# Designing a minibinder against a Bacillales (2Fe-2S) ferredoxin

The target was a (2Fe-2S) ferredoxin from Bacillales, possibly one domain of the full protein.

Target sequence: MTTWNLSGTHHHVLICNGDICLEHGGMDVAKAIRKEIAQNNADRHIHTTLTRCNGRCDDACNVIVYPDGIWYRNVTPKLGRRIVTEHLIKGNVDPGNVSITFSEETGFMLREGAKIGRPKPDRKL

Starting design, an 86-residue minibinder: GSGSSVVGGLSVYDFLDDVNNAVRNKKFDRAIYERLASLARKHGLERLAEKLEAVYEAARSGKSKSALYSALFDLMQVAFEAMDAN

The target site combined a hydrophobic patch (Leu22, Met27, Ala30 and Leu50) with a charged rim: Asp19, Glu23 and Asp28 on the acidic side, and Lys31, Arg34, Lys35 and Arg52 on the basic side. The binder met it with helices 1 and 4.

All structures, and all verdicts on whether binding rose, fell or held, were computed rather than measured. Each variant was built on the running best and compared with it.

## The helix 4 face and its helix 1 neighbours

Assuming the binder acquired S70T and F73E, the complex was predicted to be far less stable, and no reliable binding arrangement emerged. On helix 4, Ser70 had hydrogen-bonded to target Arg52, while Phe73 had rested against target Asn17, Leu50, Thr51 and Arg52. Replacing that ring with a charge was the likelier problem, although threonine was not tested separately.

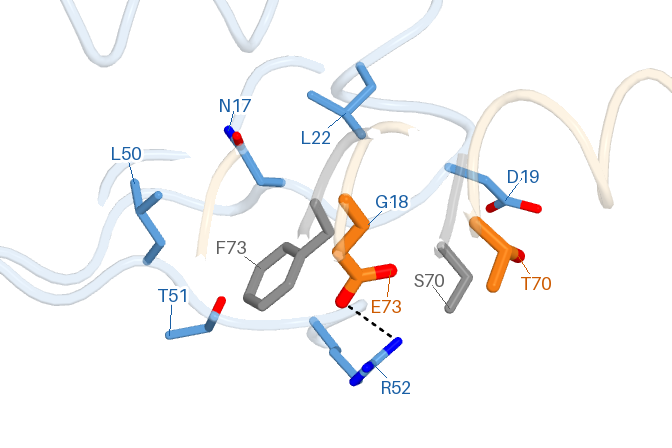
F73E and S70T near target Asn17, Leu50, Thr51 and Arg52, with old side chains gray, new ones orange and target residues blue. Only one of the repeated predictions is pictured each time, with dashes for its possible hydrogen bonds; the text counts only contacts that most of the models share.

Taken as a pair, R24W and D84Q were predicted to bind far less tightly, with no dependable placement on the target. Binder Arg24, on helix 1, had made no lasting contact, but Asp84 on helix 4 had formed a salt bridge with target Arg34. Neutral glutamine could not replace that charge pairing, and the bulky tryptophan may have added to the cost.

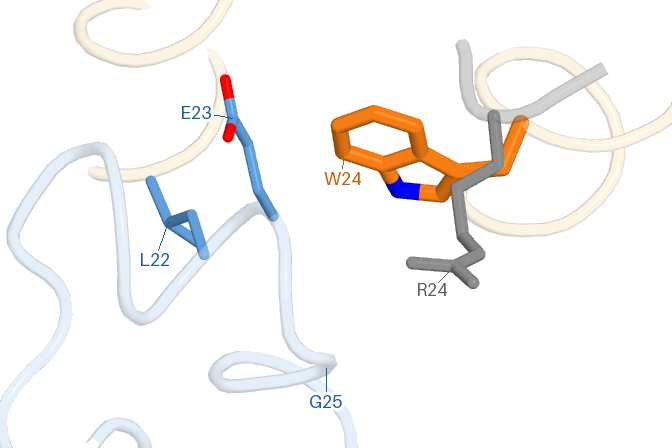
R24W with target Leu22, Glu23 and Gly25.

Basically, D17P with M76F pushed predicted binding sharply downward and left the docking uncertain. Binder Asp17 had paired with target Lys31, and proline both removes that charge and tends to break helices. Binder Met76 had fitted against target Asn17, Met27 and Leu50, where a rigid ring might have been harder to accommodate.

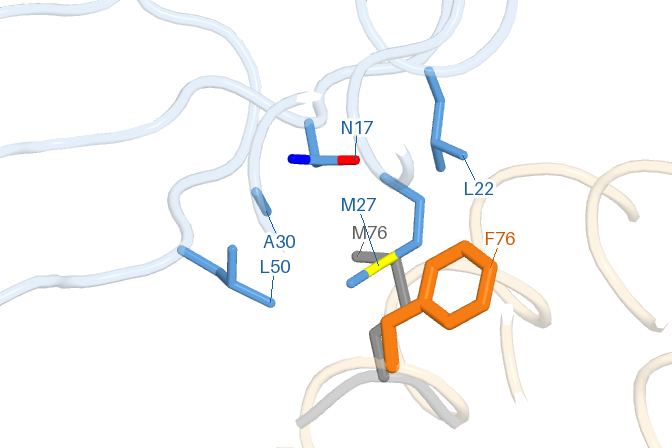
M76F among target Asn17, Leu22, Met27, Ala30 and Leu50.

Carrying K65R, Y69H and F80Y, all on helix 4, the modelled complex appeared about as stable as the running best. Arg65 preserved the salt bridge to target Glu23. His69 still lay against target Asp19, Leu22 and Glu23, and added hydrogen bonds to both acids. Tyr80 kept the old ring's contacts with target Ala30, Arg34 and Leu50, but lost Lys31. Elsewhere, binder Leu16 reached target Met27 and binder Ser66 lost its bond to target Asp19. Gains and losses may have cancelled, and the starting design stayed in place.

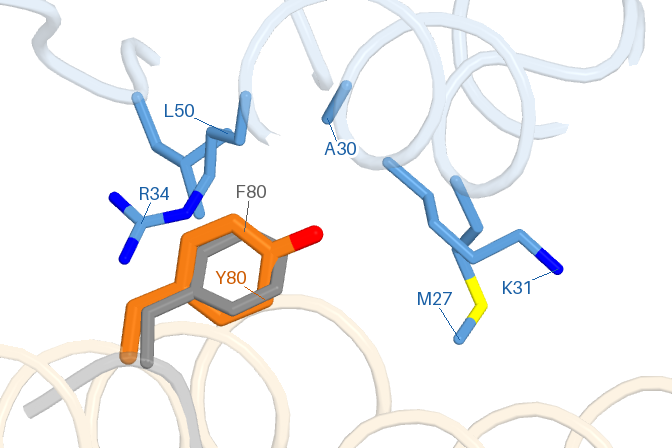
F80Y with target Met27, Ala30, Lys31, Arg34 and Leu50.

With Y13M, D17P and F80M, the complex was expected to be much less stable, and its geometry could not be trusted. Binder Tyr13, on helix 1, had leaned on target Lys31 and Lys35 and hydrogen-bonded to Arg34. This variant removed both aromatic rings facing that basic stretch and again put proline in the helix, so the blame could not be divided.

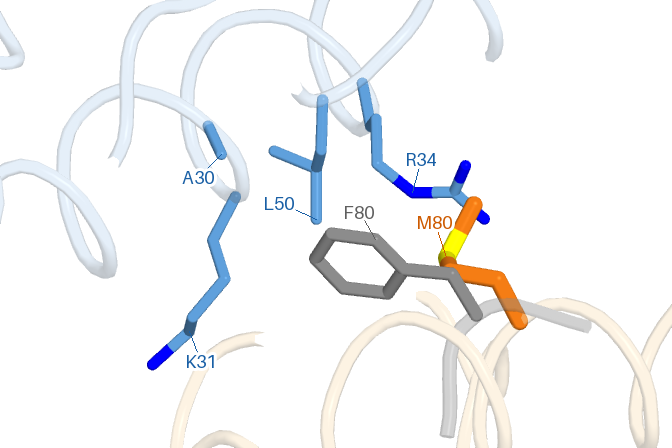
F80M, laid onto the earlier design's pose, with target Ala30, Lys31, Arg34 and Leu50.

The F73Y, D74P and F80M variant was predicted to bind far more weakly, without settling into a credible position. Binder Asp74 had formed a salt bridge with target Arg52. Proline removed that charge and probably distorted helix 4, so the result said little about tyrosine at 73 or methionine at 80 individually.

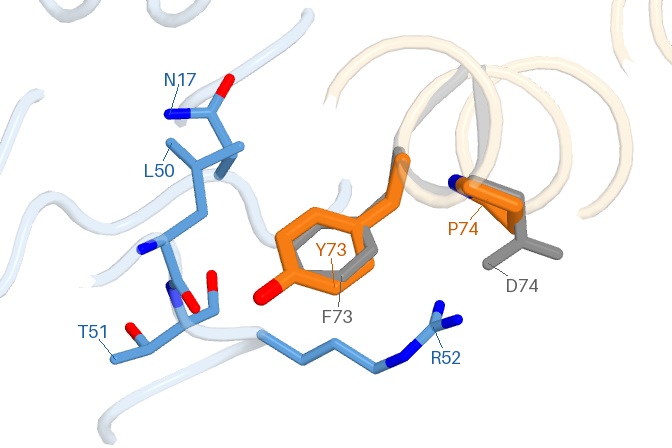
F73Y and D74P, laid onto the earlier design's pose, with target Asn17, Leu50, Thr51 and Arg52.

## Helix 1 against the basic stretch

Y13Q with D17I drove predicted binding steeply down, and no convincing complex was modelled. Isoleucine relieved binder Asp17's unfavourable closeness to target Asp28, but gave up the salt bridge to Lys31. Glutamine also lacked the broad ring that binder Tyr13 had offered the target's lysine side chains.

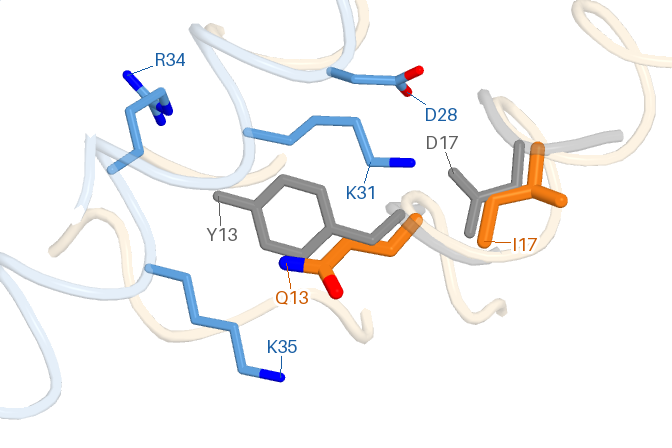
Y13Q and D17I facing target Asp28, Lys31, Arg34 and Lys35.

Carrying Y13F and N20Q, the modelled complex appeared far less stable. Binder Phe13 still touched target Lys31 and Lys35, and Gln20 met target Met27 as Asn20 had. The visible loss was the tyrosine's hydrogen bond to target Arg34. That suggested the hydroxyl mattered, although the longer side chain at 20 could also have contributed.

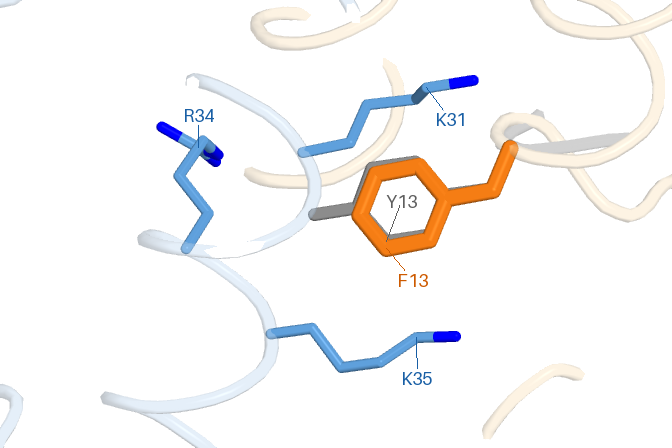
Y13F beside target Lys31, Arg34 and Lys35.

## The ends of helix 4 and the N-terminal loop

Assuming the binder took on G1N, S66H and M83I, the complex was predicted to be more stable, and this became the running best. On helix 4, His66 hydrogen-bonded to target Asp19 just as serine had, and Ile83 only grazed target Arg34, like methionine before it. Loop position 1 had no lasting contact either way. The contacts did not explain the gain.

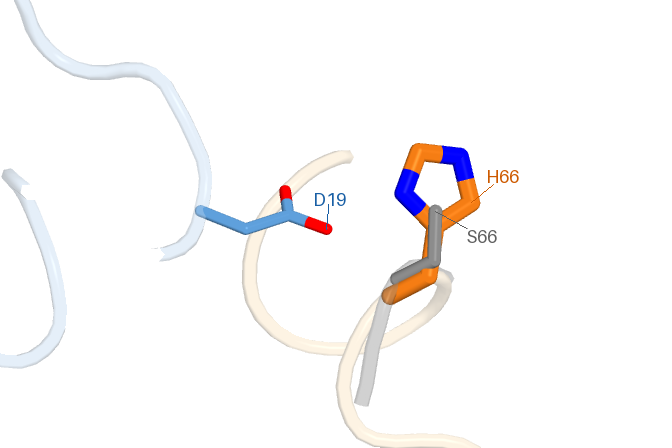
S66H beside target Asp19.

Taken together, H66F, E81R and I83V gave weaker predicted binding than the new running best. Binder Phe66 lay against target Asp19 but could not hydrogen-bond to it, a plausible cost beside a carboxylate. Binder positions 81 and 83 still only skimmed target Met1 and Arg34, respectively.

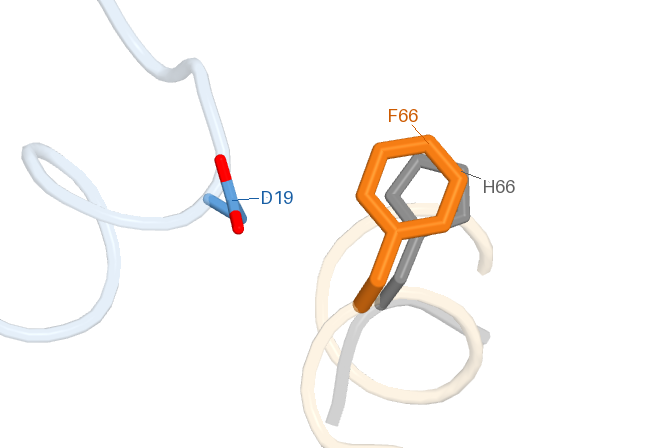
H66F beside target Asp19.

Basically, S2N with S11D pushed predicted binding upward, and both mutations were carried forward. Neither binder loop position held a lasting target contact before or after. An indirect effect on the start of helix 1 or on overall charge was possible, but the contacts offered no explanation.

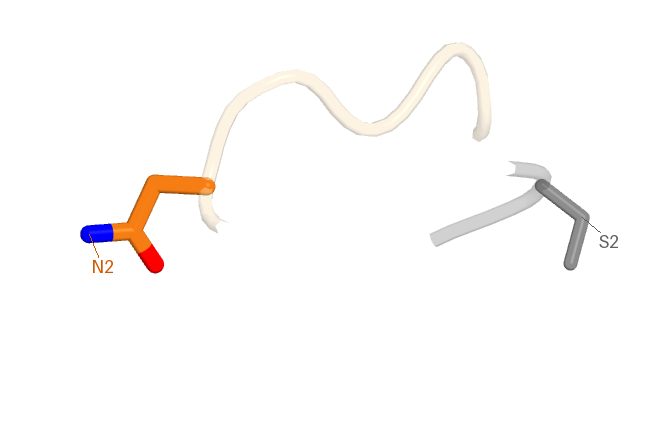
S2N, with the old binder laid onto the new pose and no target residue close enough to draw.

## The central patch and its surroundings

Carrying N20M and F73D, the modelled complex appeared far less stable than the running best. Binder Met20 kept the contact with target Met27. Asp73 gained a salt bridge to target Arg52 and a hydrogen bond to Asn17, but lost the ring's contacts with Leu50 and Thr51. Binder Ser70 also let go of Arg52, while Gln77 bonded to the target's Leu50 backbone and Asp84 reached target Trp4. The new interactions apparently could not replace aromatic packing, though Met20 might have shared the blame.

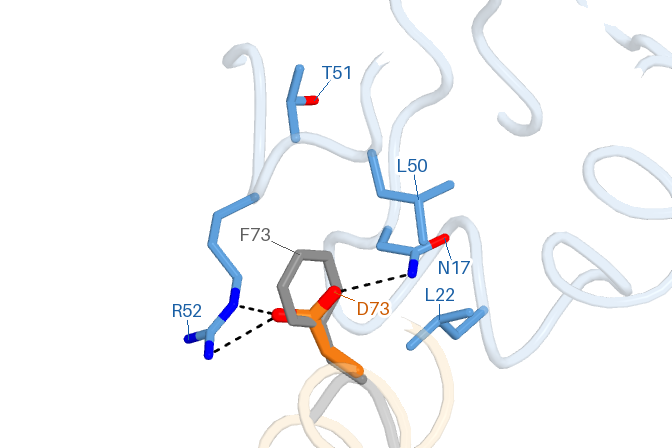
F73D with target Asn17, Leu22, Leu50, Thr51 and Arg52.

With Y13F, F73D and D84N, the complex was predicted to be much less stable, and the binder docked differently. Its Phe13 moved onto target Met27, Ala30, Lys31, Arg34 and Leu50. Asp73 paired with target Arg52 but sat near the like charge of Asp19, and Asn84 left target Arg34 for Thr49 and Leu50. Removing several anchors together probably allowed the shift.

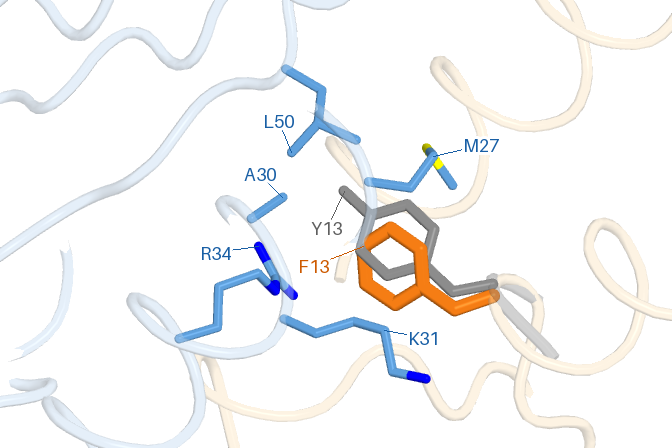
Y13F, with the old binder laid onto the new pose, among target Met27, Ala30, Lys31, Arg34 and Leu50.

The R24Q, H66Y and L72T variant was expected to bind far less tightly, and its placement was unreliable. Binder Arg24 had brushed target Leu22, Glu23 and Gly25, and Leu72 on helix 4 had brushed target Leu22 and Met27. Tyrosine may have been too long to reproduce His66's bond to target Asp19, or threonine may have weakened the helix.

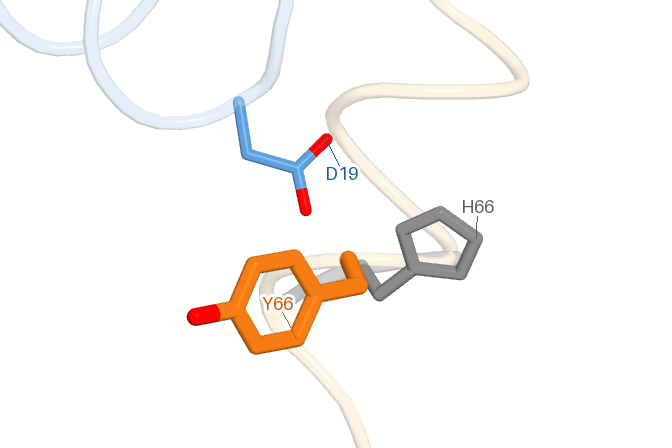
H66Y, laid onto the earlier design's pose, beside target Asp19.

D17R with N20L sent predicted binding a long way down. Binder Leu20 still met target Met27, but Arg17 made only glancing contact with target Lys31, its former salt-bridge partner. Pairing with that lysine seemed to matter more than escaping the repulsion from target Asp28, though the mutation at 20 clouded the comparison.

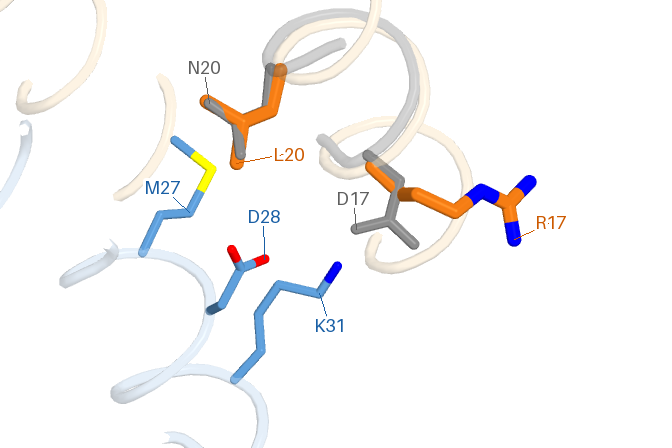
N20L and D17R near target Met27, Asp28 and Lys31.

Carrying Y69W and F80R, the complex appeared far less stable in the prediction, with no well-defined binding mode. Tryptophan may have crowded the spot binder Tyr69 had occupied by target Asp19, Leu22 and Glu23. Arginine at 80 would have brought positive charge up against target Lys31 and Arg34, while covering Ala30 and Leu50 poorly.

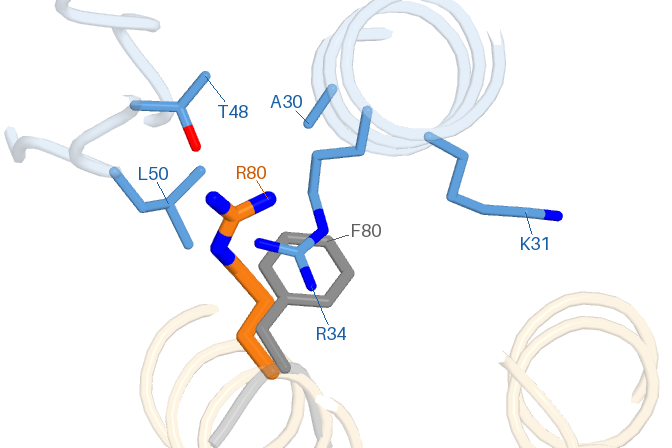
F80R, laid onto the earlier design's pose, with target Ala30, Lys31, Arg34, Thr48 and Leu50.

## The polar rim and outlying positions

Assuming the binder reverted through N1G, H66S and I83M, the complex was predicted to be less stable. Ser66 still bonded to target Asp19, Met83 still grazed target Arg34, and Gly1 now brushed target Asp43. Binder Phe80 lost contact with target Lys31. This supported the earlier gain from the trio without singling out any member.

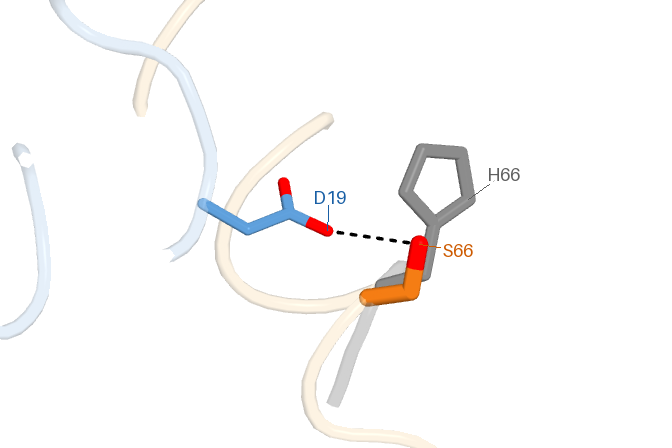
H66S beside target Asp19.

Taken as a set, N2S, D18E and L39E were predicted to bind about as tightly as the running best, which was kept. These binder positions, in the loop, helix 1 and helix 2 respectively, had no lasting target contact before or after. The result hinted that Asp11 had mattered more than Asn2, without isolating it.

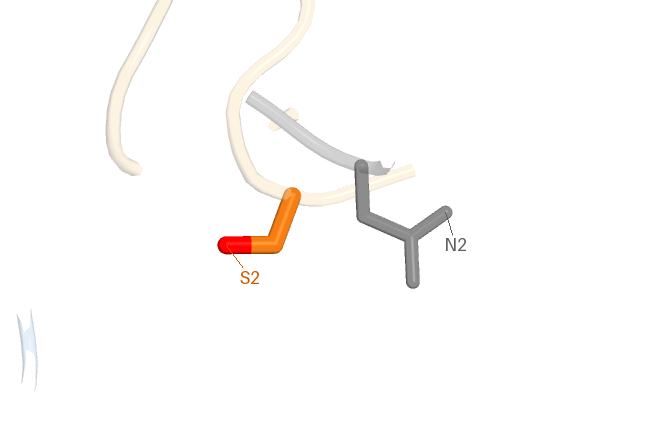
N2S, with the old binder laid onto the new pose and no target residue near enough to draw.

Basically, N1G with S70D moved predicted binding nowhere much, and neither was adopted. Binder Asp70 turned serine's hydrogen bond with target Arg52 into a salt bridge, perhaps adding little because binder Asp74 already paired with that arginine. Position 1 stayed out of lasting contact, hinting that the earlier trio's gain came from 66 or 83.

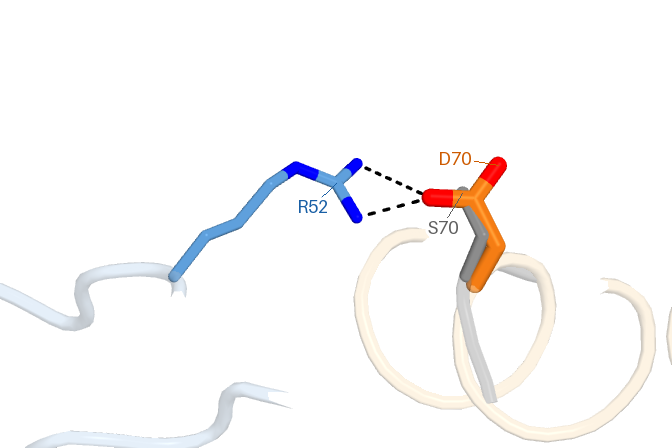
S70D beside target Arg52.

## What this target wants from a binder

The overall best design carried G1N, S2N, S11D, S66H and M83I. It was predicted to bind better than the start, through a confidently modelled interface.

Final sequence: NNGSSVVGGLDVYDFLDDVNNAVRNKKFDRAIYERLASLARKHGLERLAEKLEAVYEAARSGKSKHALYSALFDLMQVAFEAIDAN

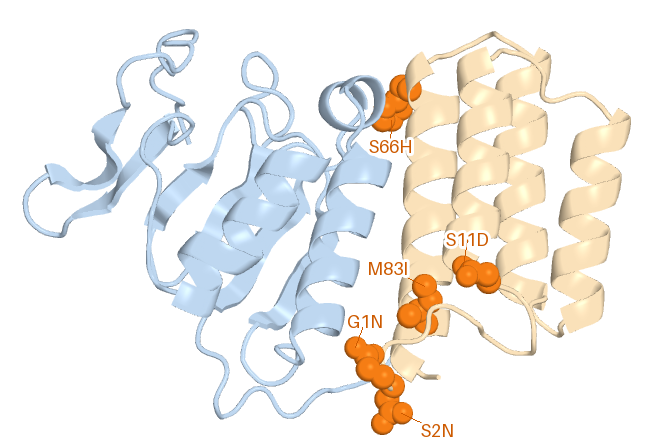
The final complex, with the target pale blue, the binder pale orange and side chains that differ from the start as orange spheres.

Because mutations always came in groups, the preferences at individual positions remained inferences. The predictions favored a hydrophobic centre on binder helix 4, with Phe73, Met76 and an aromatic ring at 80 gathered around target Leu50, and Gln77 alongside. On helix 1, they favored Tyr13, whose ring met target Lys31 and Lys35 and whose hydroxyl reached Arg34, and Asn20 against target Met27.

Around the rim, they favored complementary charges: binder Asp17, Asp74 and Asp84 facing target Lys31, Arg52 and Arg34, respectively, and lysine or arginine at 65 facing target Glu23. Tyrosine or histidine suited binder position 69, and serine or aspartate suited 70. His66, bonded to target Asp19, was favored in company with Ile83, as was the loop carrying Asp11.

The predictions disfavored variants with proline in either contacting helix, an acid at 73, arginine at 17 or 80, or no negative charge at 84. The computed gains came from the periphery, with the central contacts left intact.